Substitutions in a minibinder against an AlpA family transcriptional regulator

The surface covered by the binder on this AlpA family transcriptional regulator from Vibrionaceae ran from an exposed tryptophan, across helices rich in arginine and glutamate, to a loop bearing a histidine. The binder was a helical protein of 94 residues. Every structure and binding effect described here was computed, not measured.

Target sequence: MGASSKTNLELDRIVREEERRAITAVSRTQAWRLEKRGQFPQRVKLGGSHAVGWRLSEIMAWVESRGAGHE

Starting binder sequence: MLRELRKEAEARLREADARYKELKAEILRIYARMVRAEEAALKSGLSSREKERIVKEIDRRADKLADEAQRKLEKVIDYIDALEAEIKALEALQ

In the starting model, the binder's first helix lay against the target's Arg28, Thr29, Trp32 and Arg33. Its second helix ran from that patch past the target's Arg21, Glu17 and Arg16 to the loop spanning Gly47 to Val52. Each round made one substitution in the binder and was compared with the best design so far.

Round 1 changed aspartate 78 to tyrosine, which was predicted to be deleterious. On the second helix, Asp78 had formed a salt bridge with the target's Arg16. Tyrosine rested against that arginine and hydrogen-bonded to it, but these contacts apparently did not make up for the lost charge pairing.

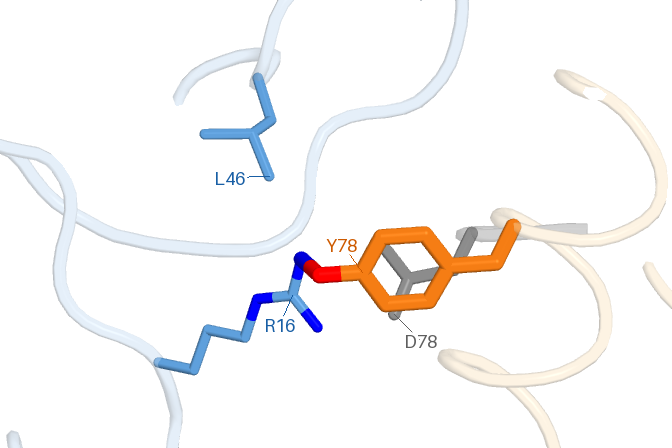
Aspartate 78 to tyrosine near Arg16 and Leu46, with the old side chain gray, the new one orange and target residues blue. Each close-up shows one of several predicted models, with close polar atoms joined by dashes; the text goes by what most predictions agree on, which may be fewer bonds.

In round 2, glutamate 74 to aspartate was predicted to be deleterious. Glu74, a helical turn from Asp78, had lain against the target's Arg16 and hydrogen-bonded to the backbone of its Glu17. The shorter aspartate gained a salt bridge with Arg16 but lost the backbone bond, suggesting that reach mattered here.

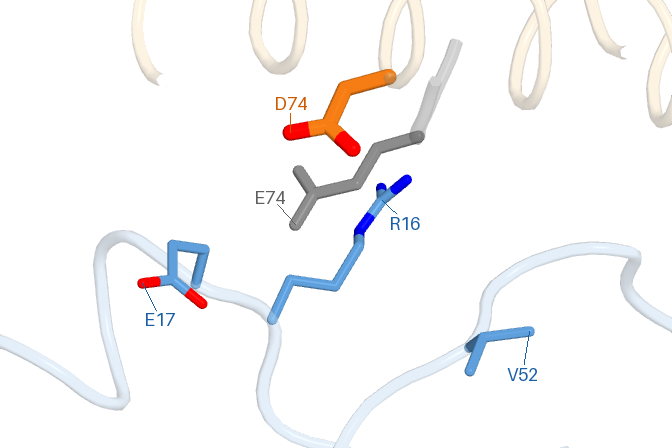
Glutamate 74 to aspartate, with the target's Arg16, Glu17 and Val52.

Glutamate 84 to lysine, in round 3, was predicted to be deleterious. Farther along the second helix, Glu84 had hydrogen-bonded to the target's Ser49, whereas lysine only grazed the neighboring Gly48. The binder's Glu74 also lost its backbone bond, so the cost may not have been purely local.

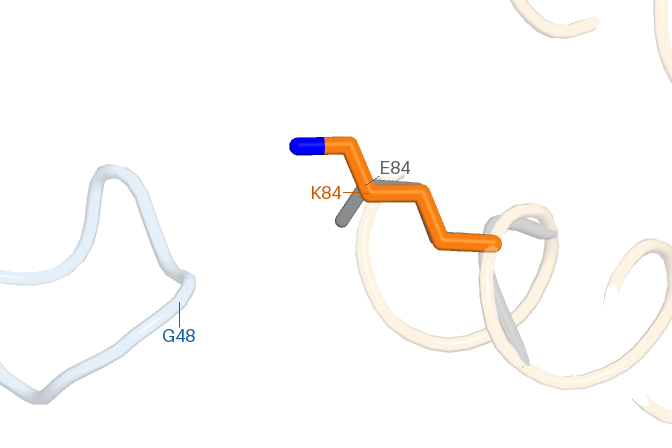
Glutamate 84 to lysine near the target's Gly48, with the old binder overlaid on the new pose.

Round 4 tested tyrosine 31 to isoleucine, and the predicted effect was deleterious. From the first helix, Tyr31 had hydrogen-bonded to the target's Arg28 and pressed against Thr29 and Trp32. Isoleucine touched Arg28 and Trp32 but could not make the hydrogen bond. The binder's Met34 lost its packing too, as though the tyrosine had helped seat this helix.

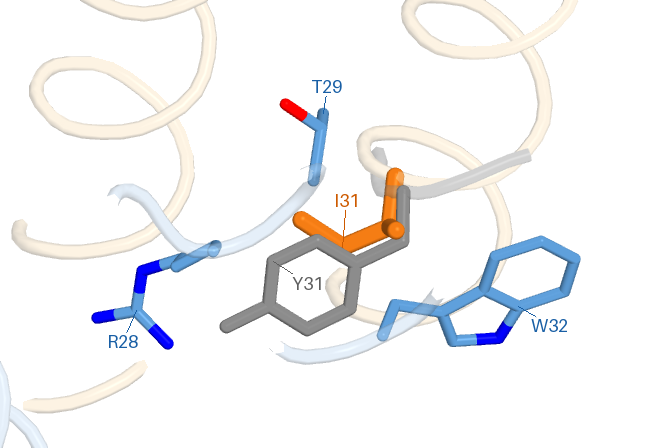
Tyrosine 31 to isoleucine near the target's Arg28, Thr29 and Trp32, with the old binder superimposed on the new pose.

For round 5, aspartate 78 to tryptophan was predicted to be strongly deleterious. The salt bridge to the target's Arg16 gave way to a glancing contact, and the binder's Glu74 lost its hold on the target's Arg16 and Glu17. The bulky, uncharged ring probably disturbed its neighbor as well as removing the charge.

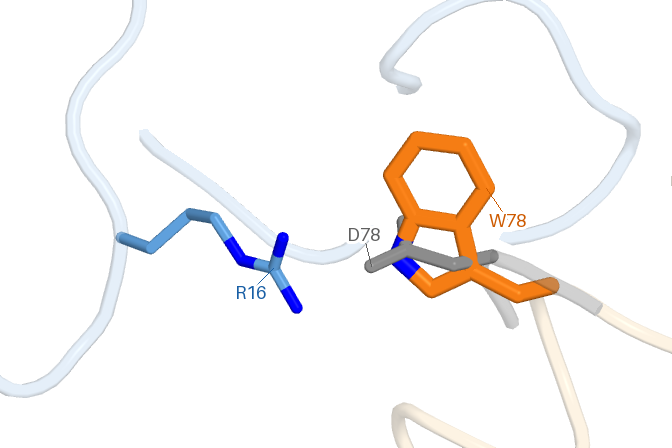
Aspartate 78 to tryptophan beside the target's Arg16.

Round 6 changed aspartate 81 to serine, with a neutral predicted effect. Asp81, on the second helix, had only brushed the target's Gly48 and Ser49, and serine made no lasting contact. Contacts elsewhere along that loop were both gained and lost. The starting sequence remained the best design so far.

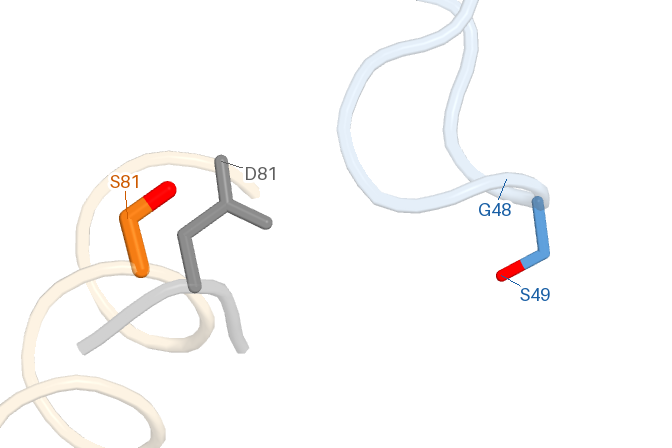
Aspartate 81 to serine, with the target's Gly48 and Ser49.

In round 7, isoleucine 77 to glutamate was predicted to be beneficial. On the second helix, Ile77 had nestled against the target's His50 and Val52. Glutamate kept that packing, extended it to Ala51, and added a salt bridge with Arg16 and a hydrogen bond to the Val52 backbone. Its methylene groups seemed to serve the loop while its carboxylate satisfied nearby polar partners. The binder's Asp81 also hydrogen-bonded to the target's Ser49. Glu77 was carried forward in the new best design so far.

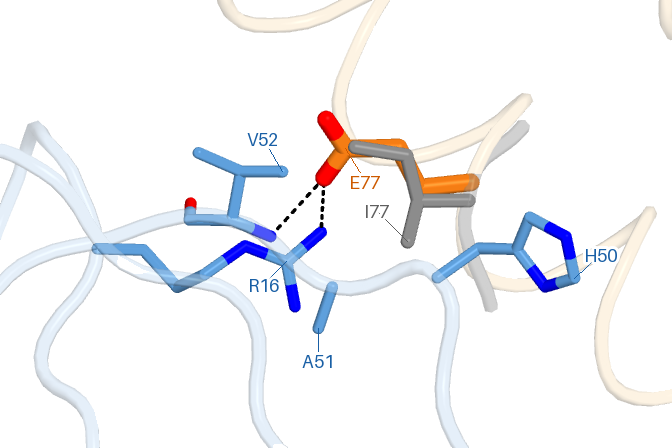
Isoleucine 77 to glutamate among the target's Arg16, His50, Ala51 and Val52.

Round 8 tried aspartate 78 to tyrosine with Glu77 present, and it was predicted to be deleterious. A hydrogen bond again replaced the salt bridge to the target's Arg16, and the binder's Glu77 lost its bond to the target's Val52 backbone. The added acid next door had evidently not made Asp78 dispensable.

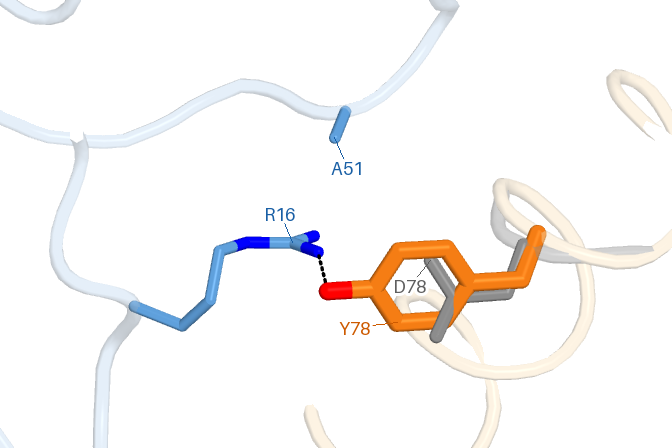
Aspartate 78 to tyrosine, with the target's Arg16 and Ala51.

Glutamate 74 to serine, in round 9, was predicted to be strongly deleterious. Glu74 by now had a salt bridge with the target's Arg16, alongside its packing there and its bond to the Glu17 backbone. Serine made only faint contact with Arg16, presumably because it had neither the length nor the charge.

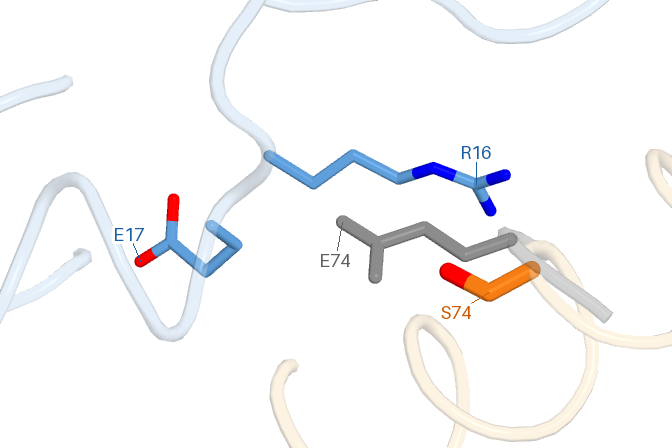
Glutamate 74 to serine facing the target's Arg16 and Glu17.

Round 10 changed glutamate 77 to methionine, a substitution predicted to be strongly deleterious. Methionine still leaned on the target's Ala51 and Val52, but the Arg16 salt bridge, the Val52 backbone bond and the His50 packing disappeared. The binder's Asp81 also lost contacts with the loop. A flexible chain of similar length seemed insufficient without the carboxylate.

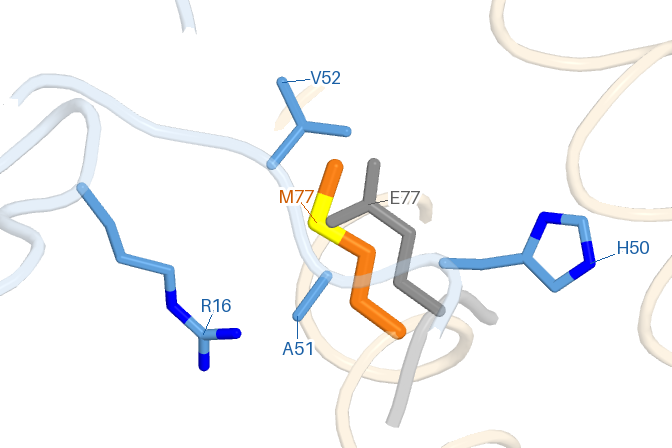
Glutamate 77 to methionine, with the target's Arg16, His50, Ala51 and Val52.

In round 11, alanine 62 to proline was predicted to be neutral. Both residues only skimmed the target's Thr29, so little direct contact was at stake. Proline usually strains a helix, and the contacts did not explain why the second helix tolerated it here. Ala62 was retained.

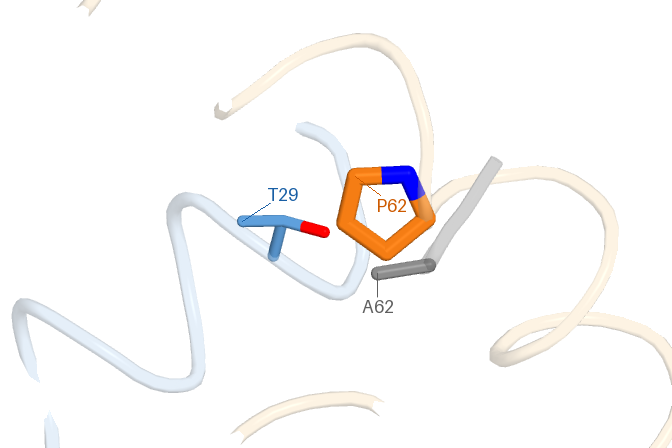
Alanine 62 to proline near the target's Thr29.

Round 12 tested glutamate 74 to aspartate alongside Glu77, and the prediction was deleterious. Aspartate preserved the salt bridge and other contacts with the target's Arg16 but missed the Glu17 backbone. Since the charge was unchanged, the missing methylene was the likely cause.

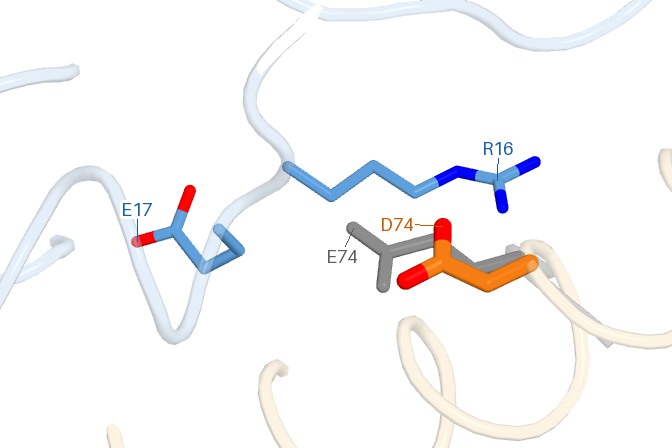
Glutamate 74 to aspartate beside the target's Arg16 and Glu17.

Aspartate 63 to glutamine, in round 13, was predicted to be neutral. From the second helix, Asp63 had formed a salt bridge with the target's Arg21 and hydrogen-bonded to the backbone at Arg28 and Thr29. Glutamine traded these for a bond to Ser27. New contacts between the binder's Asp59 and the target's Thr29 may have compensated. Asp63 stayed in place.

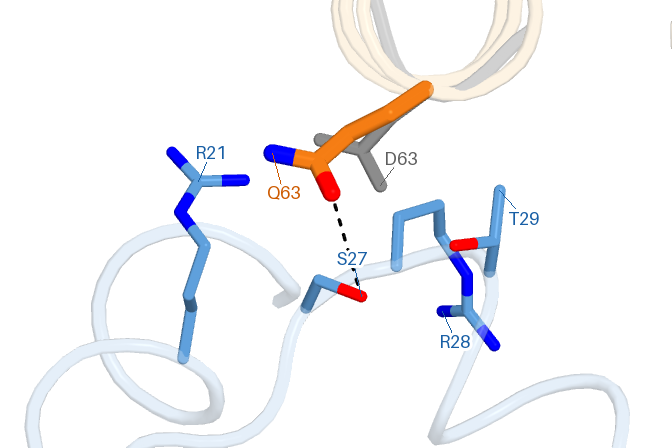
Aspartate 63 to glutamine among the target's Arg21, Ser27, Arg28 and Thr29.

For round 14, glutamate 77 to tyrosine was predicted to be deleterious. The ring lay against the target's Arg16, His50 and Val52 but made neither the salt bridge nor the backbone bond. As with isoleucine and methionine, packing alone appeared to offer less than packing combined with a negative charge.

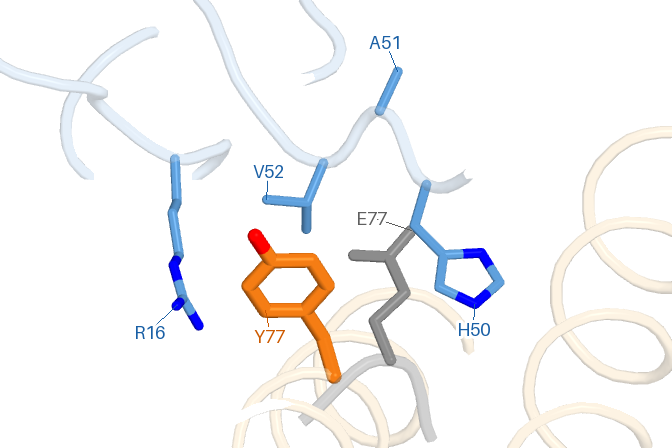
Glutamate 77 to tyrosine, with the target's Arg16, His50, Ala51 and Val52.

Round 15 changed glutamate 74 to leucine, with a deleterious predicted effect. Leucine could form neither a salt bridge nor a side-chain hydrogen bond, and it scarcely reached the target's Arg16 and Glu17. Taken with aspartate and serine, this suggested that the position needed both length and an acidic tip.

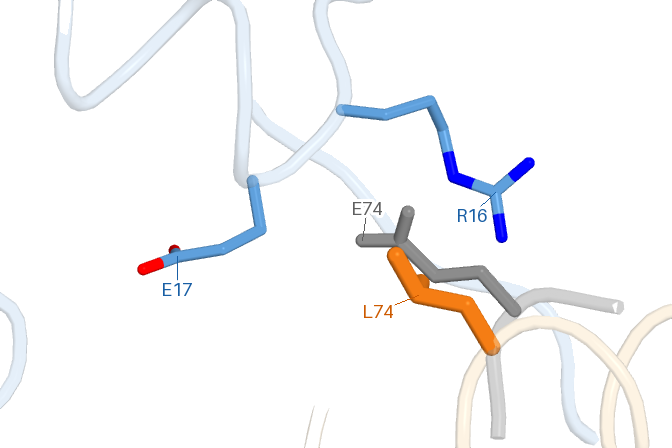
Glutamate 74 to leucine facing the target's Arg16 and Glu17.

In round 16, tyrosine 31 to histidine was predicted to be deleterious. Histidine sat against the target's Trp32 and hydrogen-bonded to it, but lost the Arg28 bond and the Thr29 packing. Like isoleucine, it was probably too short to span the patch as tyrosine had.

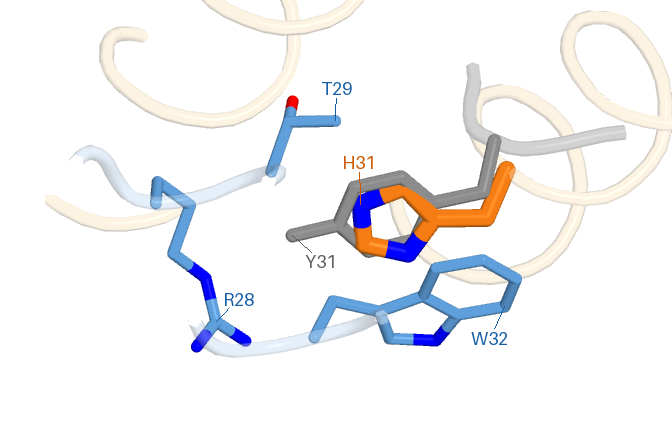
Tyrosine 31 to histidine near the target's Arg28, Thr29 and Trp32.

Methionine 34 to aspartate, in round 17, was predicted to be deleterious. On the first helix, Met34 had covered the target's Thr29, Trp32 and Arg33. Aspartate exchanged that packing for a salt bridge with Arg33. This arginine already paired with the binder's Glu38 and Asp59, so another acid probably added less than the nonpolar contact had.

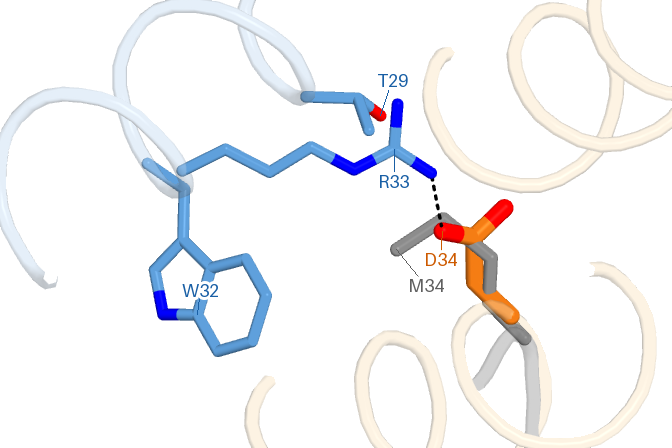
Methionine 34 to aspartate, with the target's Thr29, Trp32 and Arg33.

Round 18 changed aspartate 81 to leucine, which was predicted to be beneficial. With Glu77 present, Asp81 had touched and hydrogen-bonded to the target's Ser49 and His50, whereas leucine only grazed Gly47, Gly48 and Ala51. The binder's Asp17 and Tyr20 gained contacts with the target's His50, while Glu77 lost its backbone bond. The contacts did not clearly explain the gain. Leucine may have suited the helix or the loop's small residues better, since removing the charge with serine had earlier been neutral. Leu81 joined Glu77 in the best design so far.

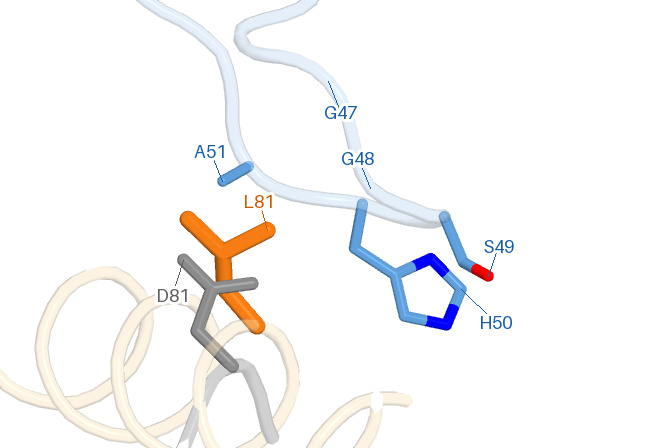
Aspartate 81 to leucine beside the target's loop from Gly47 to Ala51.

In round 19, leucine 81 to glutamate was predicted to be strongly deleterious. Glutamate brushed the same target residues, plus Leu46, without finding a polar partner, and the binder's Asp59 and Gln70 lost contacts farther away. An unpaired charge beside the loop may have been costly, though such light contacts did not account for the size of the effect.

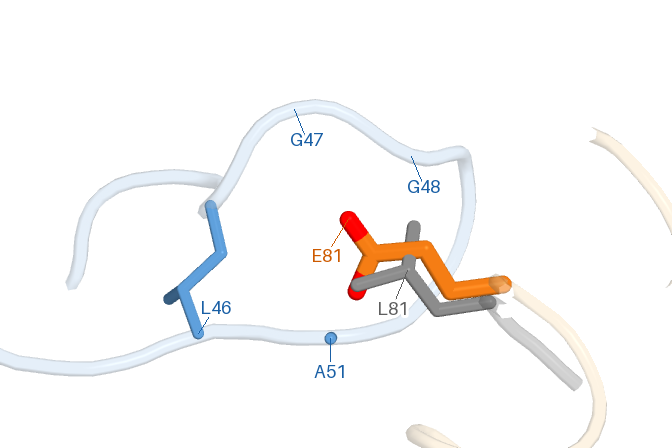
Leucine 81 to glutamate near the target's Leu46, Gly47, Gly48 and Ala51.

The best design overall came from round 18 and carried isoleucine 77 to glutamate and aspartate 81 to leucine. It was predicted to be a large improvement on the start, with a confidently modelled interface.

Final binder sequence: MLRELRKEAEARLREADARYKELKAEILRIYARMVRAEEAALKSGLSSREKERIVKEIDRRADKLADEAQRKLEKVEDYILALEAEIKALEALQ

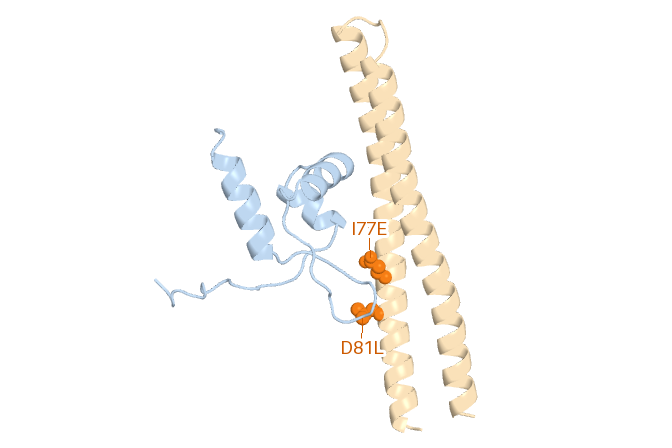
The whole final complex, with the target pale blue, the binder pale orange and the side chains that differ from the start as orange spheres.

For this target, the predictions favored acidic binder residues around its Arg16: glutamate at 74, long enough to reach the Glu17 backbone, glutamate at 77, which also packed against the loop, and aspartate at 78. At the target's Trp32 patch they favored the long ring and hydroxyl of Tyr31 and the nonpolar chain of Met34 on the binder. Beside the loop they favored leucine at 81 and glutamate at 84, which bonded to the target's Ser49. Positions 62 and 63 tolerated the substitutions tried. The changes to avoid, according to the predictions, were a shorter or uncharged residue at 74, a hydrophobic or aromatic one at 77, an aromatic one at 78, a smaller one at 31, an acid at 34 or 81, and lysine at 84.